The target is a lipocalin / cytosolic fatty-acid binding protein family protein from Streptomycetaceae.

Target sequence: MASVVGRYEMTSSDDNYDAYLKAIDVGMIQRNLAGKAKPTEEISENGGRYTLKTLTALKNTEINFVLGEEFDEETFDNRKIRSTVTRDGAKLVHVQKYGENEALIVRTFTDTSMEVTYSAQDVISARTFRRI

Starting minibinder sequence: MSIEELMKRVGKEAAREFIRRVFGEDLEVEVKKVESENDSSFLVIAEVPGYDLHAAIEEKEEYYRVTAYLFGEPDTVIKGEVLVKKQ

Predicted complex (target, then binder):
């Protein structure tokens, strides 16, 4: 089973990422910046505590969590939300609660890649990262 | 003058000043698009040699606050702020 720990560099983003960000109420300026960003994600784990960093030339973010335990997350557009990450085999399933709305981020890992789907309000977007 | 043309002018003026700060010279700024977020916030999308330039404009009482970004390769971002007086 592929490890989730590692570093991942984005290699593709589909045409729906802006629509996904709009569905979670990210403003036009922040959506533009996010669309220009080329993230690297770094995942580490120690003693059941995970750190997921998203690194770009524009901005770095970091979340820290224990699987199955709800935590406070600050989003890249500076909203404070409640989130939970669970593991389902080779997937990390990340639920973000934006008040009455939810977003779902599913990261699927192989030995060489991390494929990410972003879902909100019937919009689905996908990005692919390679393990580096 | 339309809002779009005004924002093109504000964005271009700010971009030229920002480019002079970064490169020490004038470079041609080609505005491609202006988008509005609301009545007081706009995005100017432009190009300069070697870079994409995006300028986020926020209208204030006496000036426009413009945050300019130069996007280059391979993942280069240069950011700055320019205040453009209303006149």
């Amino acid at each position: 089973m592929a490890s989730v720990v590692g570093r991942y560099e984005m290699t593709s983003s589909d045409d729906n990422y802006d629509a996904y960000l709009k569905a979670i109420d990210v403003g036009m300026i922040q959506r533009n910046l996010a669309g220009k960003a080329k993230p690297t994600e770094e995942i580490s784990e120690n003693g059941g505590r995970y750190t997921l960093k998203t690194l770009t030339a524009l901005k770095n973010t970091e979340i820290n969590f224990v699987l199955g335990e709800e935590f406070d997350e600050e989003t890249f557009d500076n909203r404070k939300i409640r989130s939970t990450v669970t593991r389902d085999g080779a997937k990390l399933v990340h639920v973000q609660k934006y008040g009455e709305n939810e977003a779902l981020i599913v990261r699927t890992f192989t030995d060489t890649s991390m494929e990410v789907t972003y879902s909100a309000q019937d919009v689905i977007s996908a990005r692919t990262f390679r393990r580096i | 003058m339309s809002i779009e043309e005004l924002m093109k002018r504000v964005g271009k003026e700010a971009a030229r000043e920002f480019i002079r700060r970064v490169f020490g010279e004038d470079l041609e700024v080609e505005v491609k698009k202006v988008e509005s977020e609301n009545d007081s916030s706009f995005l100017v999308i432009a190009e300069v040699p070697g870079y994409d330039l995006h300028a986020a404009i926020e209208e204030k009482e006496e000036y426009y606050r413009v945050t300019a970004y130069l996007f280059g390769e391979p993942d280069t971002v240069i950011k700055g702020e320019v205040l453009v007086k209303k006149q």

All structures and binding effects described here are computed, and none has been measured.

## Step 1: Tyr69Lys

Tyr69, on binder strand 4, rests against the target's Leu33 and Leu58. What happens when it becomes lysine?

Prediction: Computed binding drops sharply, and no reliable complex emerges. A flexible, charged chain is probably a poor substitute for a broad ring against two leucines. The starting sequence remains the working design.

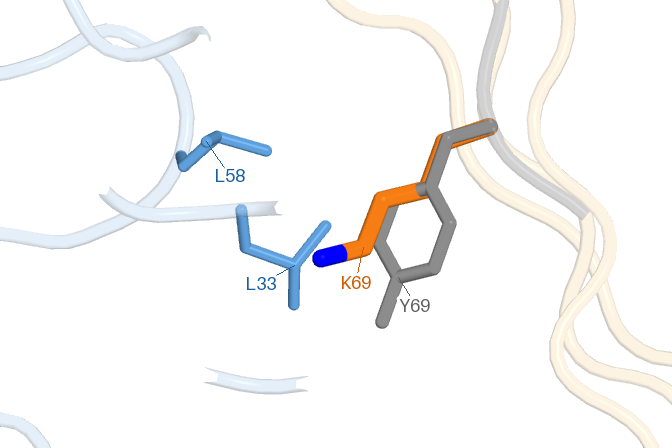
Tyr69Lys is overlaid on the earlier pose, with the old side chain gray, the new one orange, and target Leu33 and Leu58 blue. The close-ups each come from a single predicted structure, whose polar contacts are dashed; a bond that most other predictions lack is treated as absent in the text.

## Step 2: Phe71Val

On the same binder strand, Phe71 lies against target Lys36 and Leu58. How does valine, also hydrophobic, compare?

Prediction: The variant badly underperforms in silico and is dropped. Its placement is uncertain, but valine is likely too short to span the target's leucine and the hydrocarbon part of its lysine.

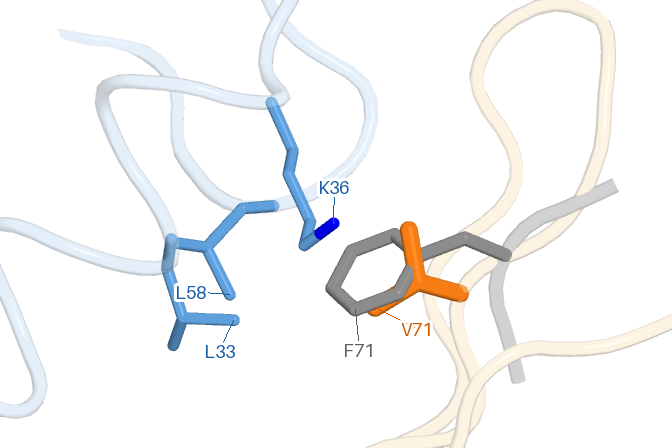
Phe71Val is shown with target Leu33, Lys36 and Leu58.

## Step 3: Leu43Ala

Leu43, on binder strand 2, touches Met28 and Asn32 in a helical stretch of the target. What does trimming it to alanine do?

Prediction: The mutation is predicted to impair binding severely and is not kept. No dependable bound arrangement is found, perhaps because a lone methyl group leaves a gap beside target Met28.

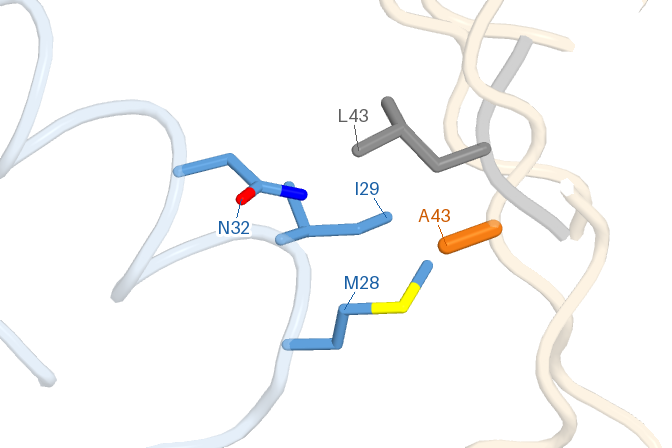
Leu43Ala appears beside target Met28, Ile29 and Asn32.

## Step 4: Asp52Glu

Asp52, on binder strand 3, forms a salt bridge with target Lys36. Does lengthening the acid by one carbon matter?

Prediction: Computed binding goes up, and Asp52Glu enters the working design. The salt bridge persists, while binder Leu43 gains contact with target Ile29 and binder Glu35 loses contact with target Met28. The longer acid may hold the lysine while letting the binder settle a little differently.

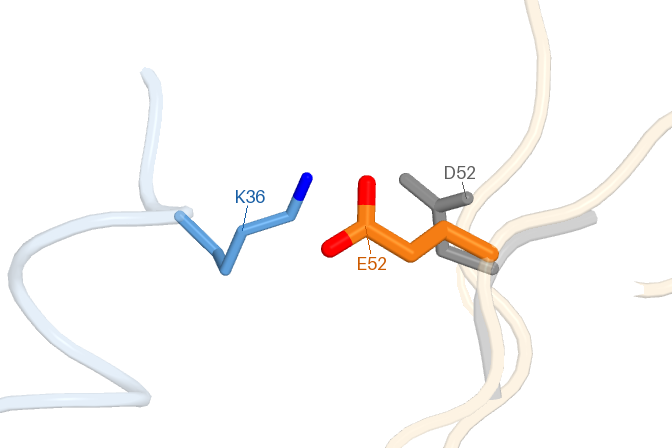
Asp52Glu is shown with target Lys36.

## Step 5: Glu52Asp/Phe71Arg/Glu73Gln

Binder Glu52 pairs with target Lys36, binder Phe71 meets target Lys36 and Leu58, and Glu73, in a binder loop, grazes target Lys38. What follows from changing them to aspartate, arginine and glutamine?

Prediction: The variant is predicted to bind far more weakly and is set aside, with no trustworthy structure. Arginine could be repelled by target Lys36, and the shorter acid reverses step 4, but the effects of the three mutations cannot be separated.

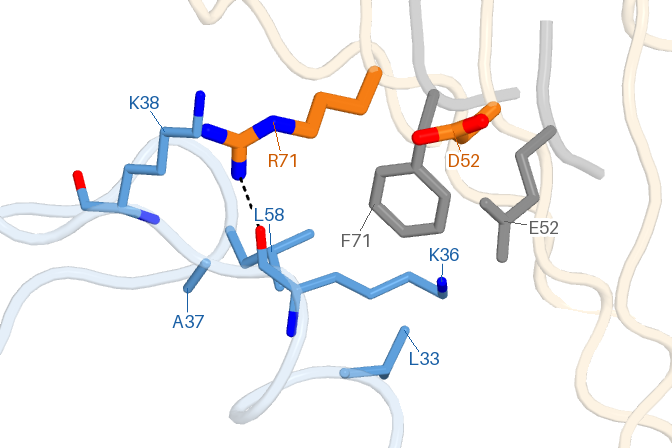
Phe71Arg and Glu52Asp are drawn with target Leu33, Lys36, Ala37, Lys38 and Leu58.

## Step 6: Ser41Ala

Ser41, on binder strand 2, only brushes target Met28. What is the effect of removing its hydroxyl?

Prediction: Computed binding is essentially unchanged, so the working design keeps serine. Alanine makes the same glancing contact, and binder Glu37 loses its contact with target Gly27. The hydroxyl appears to contribute little.

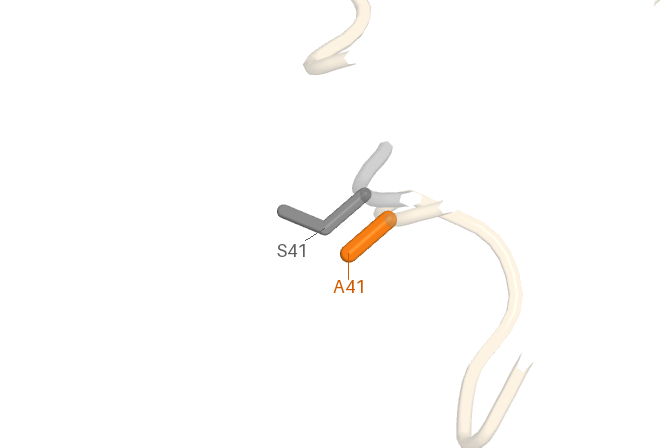
Ser41Ala is shown with no target residue near enough to draw.

## Step 7: His54Arg

His54, on binder strand 3, hydrogen-bonds to target Asn32 and leans on target Lys36. How does the longer, positively charged arginine fare?

Prediction: His54Arg is predicted to improve binding and joins Asp52Glu in the working design. Arginine keeps the hydrogen bond and reaches target Leu33, although its charge lies near target Lys36. Binder Glu35 regains contact with target Met28. Binder Glu37 shifts its packing from target Met28 to Ile29 and adds a hydrogen bond to that isoleucine's backbone. These gains plausibly outweigh the repulsion.

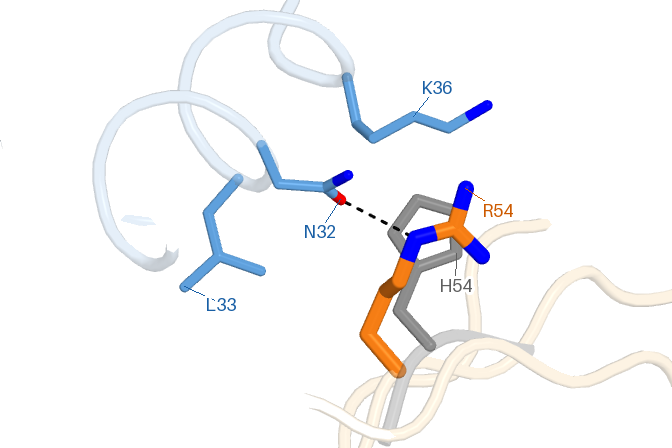
His54Arg appears with target Asn32, Leu33 and Lys36.

## Step 8: Leu43His

Binder Leu43 now contacts target Met28, Ile29 and Asn32. What does a histidine ring do in its place?

Prediction: Computed binding falls steeply, and leucine stays. The complex cannot be modelled with confidence. A flat, polar ring probably suits the target's methionine and isoleucine less well than an aliphatic side chain does.

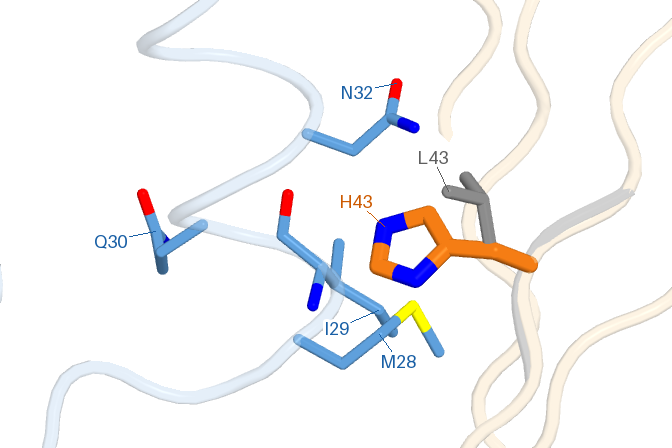
Leu43His is superimposed on the earlier pose beside target Met28, Ile29, Gln30 and Asn32.

## Step 9: Phe42Tyr

Phe42, on binder strand 2, has only marginal contact with target Ile29. Does adding a hydroxyl to its ring make a difference?

Prediction: The variant performs about level with the working design in silico and is not adopted. Tyrosine also just skims target Ile29, suggesting that the hydroxyl finds nothing useful to engage.

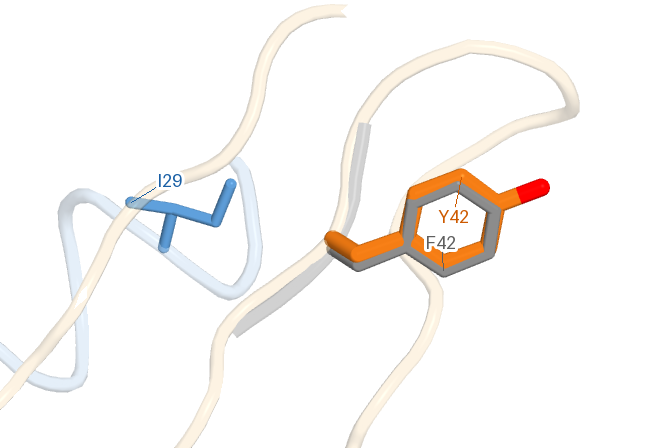
Phe42Tyr is shown near target Ile29.

## Step 10: Tyr69Glu

Binder Tyr69 still sits against target Leu33 and Leu58. What happens with a negatively charged side chain here?

Prediction: Glutamate is predicted to impair binding greatly, so tyrosine is retained. No clear binding mode appears. With both charges faring poorly, the likely causes are the missing ring and the cost of pulling a charge out of water to face leucines.

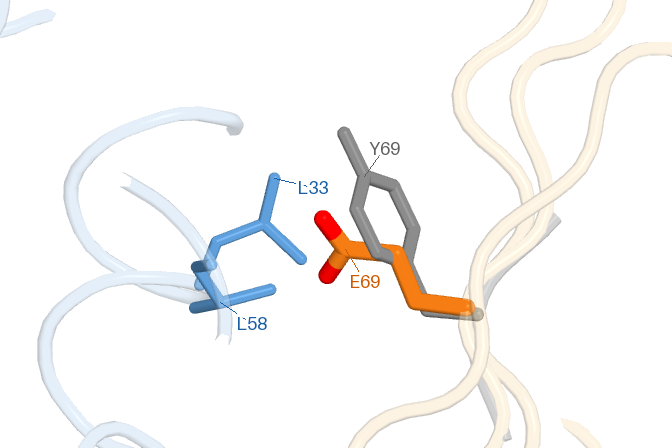
Tyr69Glu is laid over the earlier pose with target Leu33 and Leu58.

## Step 11: Glu37Pro/Leu43Asn/Glu52Asp

Glu37, on binder strand 1, touches target Gly27 and Ile29 and hydrogen-bonds to the backbone of target Met28 and Ile29. Binder Leu43 meets target Met28, Ile29 and Asn32, and binder Glu52 pairs with target Lys36. How do proline, asparagine and aspartate compare?

Prediction: The combination underperforms by a wide margin in silico and is discarded, without a credible complex. Proline has no side-chain hydrogen-bond acceptor and can distort a strand, asparagine is polar, and aspartate shortens the acid's reach. Any of these could contribute.

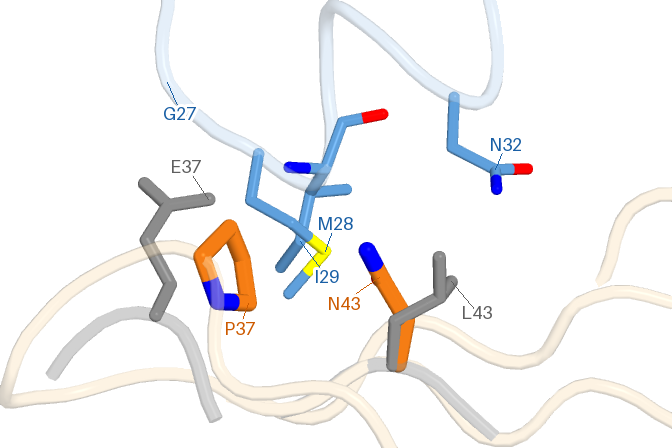
Glu37Pro and Leu43Asn are overlaid on the earlier pose with target Gly27, Met28, Ile29 and Asn32.

## Step 12: Leu43Trp

What if binder Leu43, nestled against target Met28, Ile29 and Asn32, becomes the larger hydrophobic residue tryptophan?

Prediction: This variant is predicted to bind much more weakly and is not carried forward. Its contacts are uncertain, but the indole may crowd the target's helix. Together with alanine and histidine, it suggests that this position depends on size and shape as well as hydrophobicity.

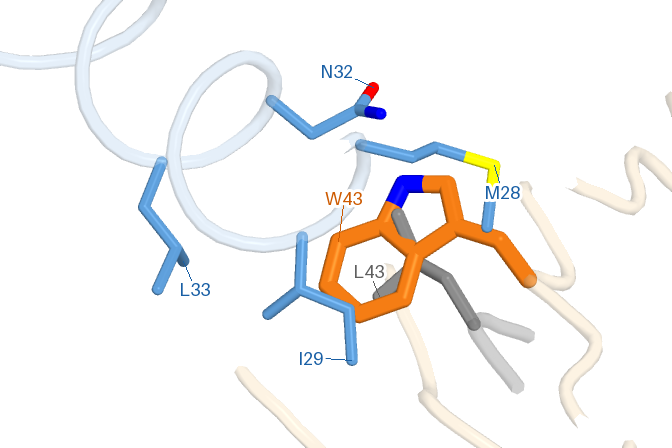
Leu43Trp is drawn with target Met28, Ile29, Asn32 and Leu33.

## Step 13: Tyr69Gln

How does uncharged glutamine fare in place of binder Tyr69, against target Leu33 and Leu58?

Prediction: Computed binding goes far down, leaving the working design as it is. The variant has no well-defined position on the target. Charge alone therefore seems not to explain the earlier losses here, which points to the ring's nonpolar surface.

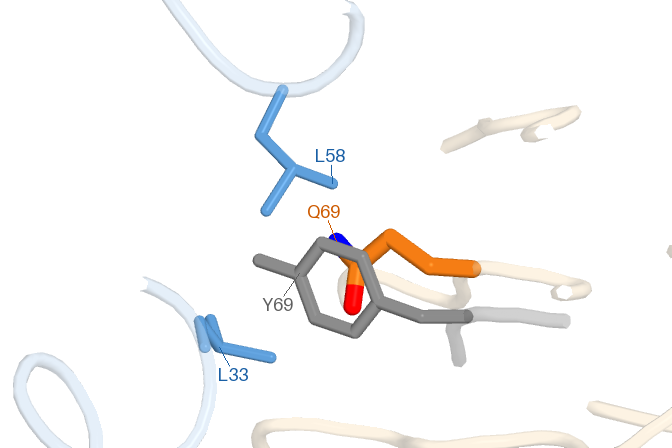
Tyr69Gln appears beside target Leu33 and Leu58.

## Step 14: Phe71Tyr

In the working design, binder Phe71 contacts target Leu33, Lys36 and Leu58. What does a hydroxyl at the tip of its ring do?

Prediction: The variant is predicted to bind more weakly, and phenylalanine stays. Tyrosine still meets target Leu33 and Lys36 but no longer Leu58, and binder Asp75 loses its salt bridge to target Lys38. Making room for the polar hydroxyl may push the ring away from the target's Leu58 loop.

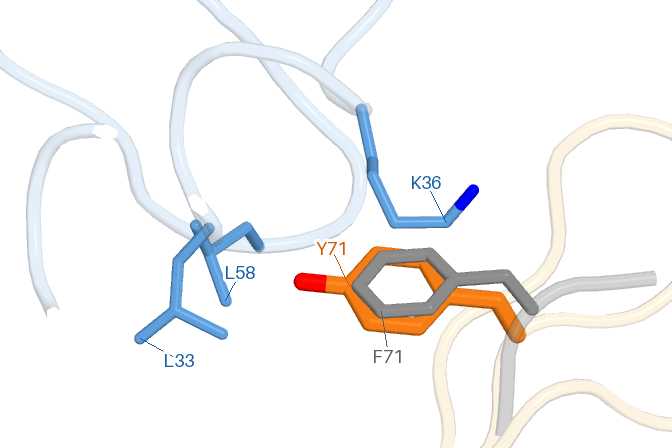
Phe71Tyr is shown with target Leu33, Lys36 and Leu58.

## Step 15: Glu35Thr/Ser36Thr/Asp75Glu

On binder strand 1, Glu35 lies against target Met28, which binder Ser36 only grazes. Asp75, in a binder loop, touches target Lys38 and forms a salt bridge with it. What comes of two threonines and a longer acid?

Prediction: Together they are predicted to impair binding heavily, and none is kept. No reliable structure is available to explain why. Altered packing at target Met28 or a misplaced salt bridge is possible, but no mutation is tested alone.

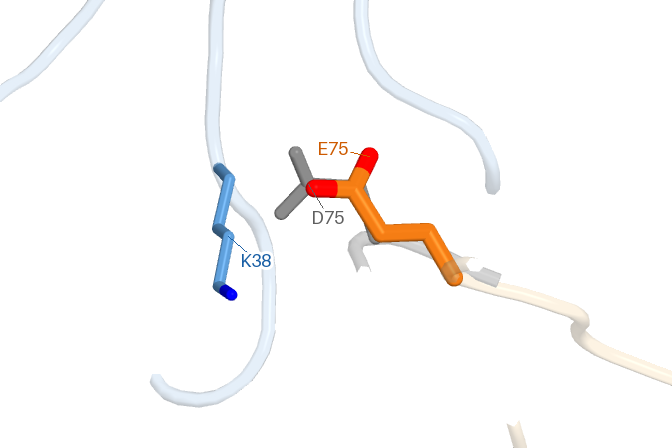
Asp75Glu is drawn with target Lys38.

## Step 16: Tyr69Asn

Binder Tyr69 covers target Leu33 and Leu58. What is the result of substituting the compact amide asparagine?

Prediction: The variant falls far short of the working design in silico and is dropped. As with lysine, glutamate and glutamine, no convincing complex forms in the model. Short and polar, asparagine probably leaves both leucines poorly covered.

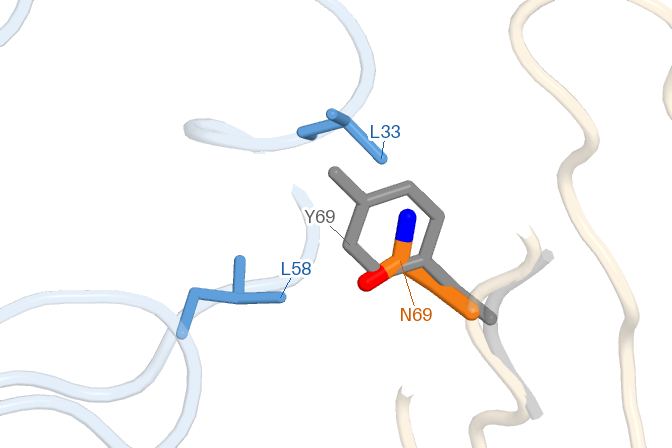
Tyr69Asn is superimposed on the earlier pose near target Leu33 and Leu58.

## Step 17: Glu37Lys

Binder Glu37 contacts target Gly27 and Ile29 and hydrogen-bonds to the backbone of target Met28 and Ile29. What does reversing its charge do?

Prediction: Computed binding plunges, so glutamate remains. The variant's bound geometry is unresolved. Free backbone NH groups at the start of a helix favor an acceptor such as a carboxylate, and lysine presumably cannot cap the target's helix in this way.

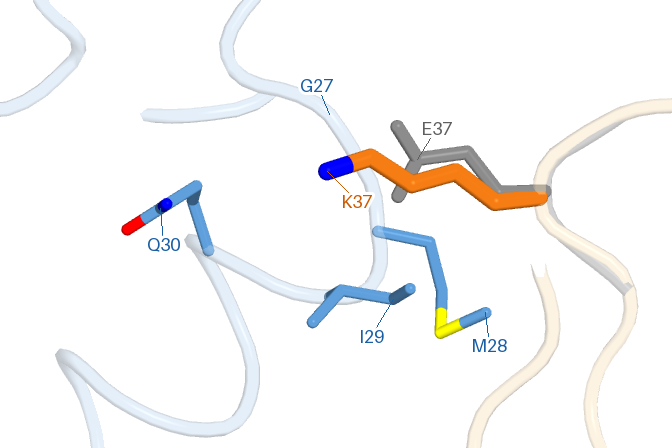
Glu37Lys is overlaid on the earlier pose with target Gly27, Met28, Ile29 and Gln30.

## Step 18: Phe23Leu/Arg54Tyr/Ala56Val

Phe23, in binder helix 1, has no consistent target contact. On binder strand 3, Arg54 hydrogen-bonds to target Asn32, touches target Leu33 and lies near target Lys36, while Ala56 meets target Ile29. How do leucine, tyrosine and valine fare together?

Prediction: The variant outperforms the working design in silico and replaces it. Binder Tyr54 rests against target Asn32 and Lys36 without the hydrogen bond, binder Val56 keeps contact with target Ile29, and binder Leu23 makes no lasting contact. Binder Leu43 loses touch with target Ile29, as does binder Phe71 with target Leu33. Relief of charge repulsion and fuller packing by valine are plausible reasons, but no single mutation can be credited.

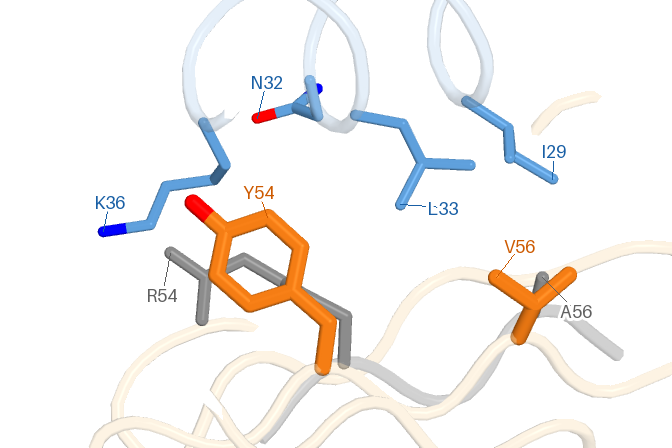
Arg54Tyr and Ala56Val are shown with target Ile29, Asn32, Leu33 and Lys36.

## What the predictions favor

The best design carries Phe23Leu/Asp52Glu/His54Tyr/Ala56Val. It is predicted to bind far more tightly than the starting design, with a confidently modelled interface.

Final sequence: MSIEELMKRVGKEAAREFIRRVLGEDLEVEVKKVESENDSSFLVIAEVPGYELYAVIEEKEEYYRVTAYLFGEPDTVIKGEVLVKKQ

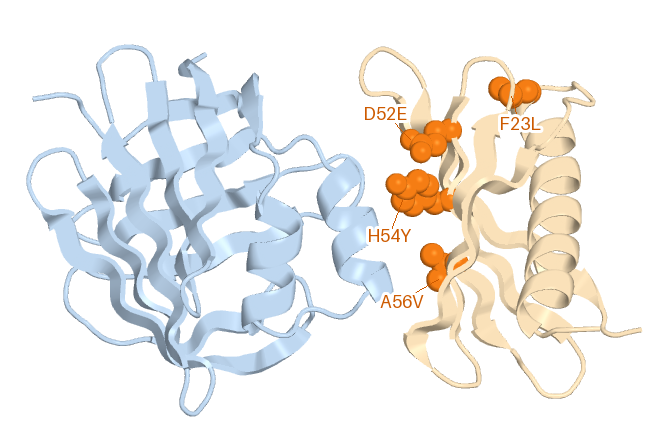
The whole final complex shows the target in pale blue and the binder in pale orange, with side chains that differ from the start as orange spheres.

The predictions favor a binder sheet with closely fitted hydrophobic side chains at its center. Binder Tyr69 covers target Leu33 and Leu58, binder Phe71 spans target Lys36 and Leu58, and binder Leu43 fits against target Met28 and Asn32. Smaller nonpolar residues flank them, with binder Val56 on target Ile29 and binder Val77, which is never varied, on target Ala57 and Leu58.

Around this center, they favor a glutamate at binder position 37 to accept hydrogen bonds from the backbone of target Met28 and Ile29, and glutamate over aspartate at binder position 52 to pair with target Lys36. Binder Glu35 also touches target Met28, though its own contribution is unclear. Binder position 54 accepts large side chains against target Asn32: arginine is favored over histidine, and tyrosine does better still in company with Phe23Leu/Ala56Val.

On the binder, the predictions argue against charged or amide side chains at 69, valine or an added hydroxyl at 71, much smaller, bulkier or polar replacements at 43, and a positive charge at 37. Conservative mutations at the peripheral positions 41 and 42 leave computed binding about where it is.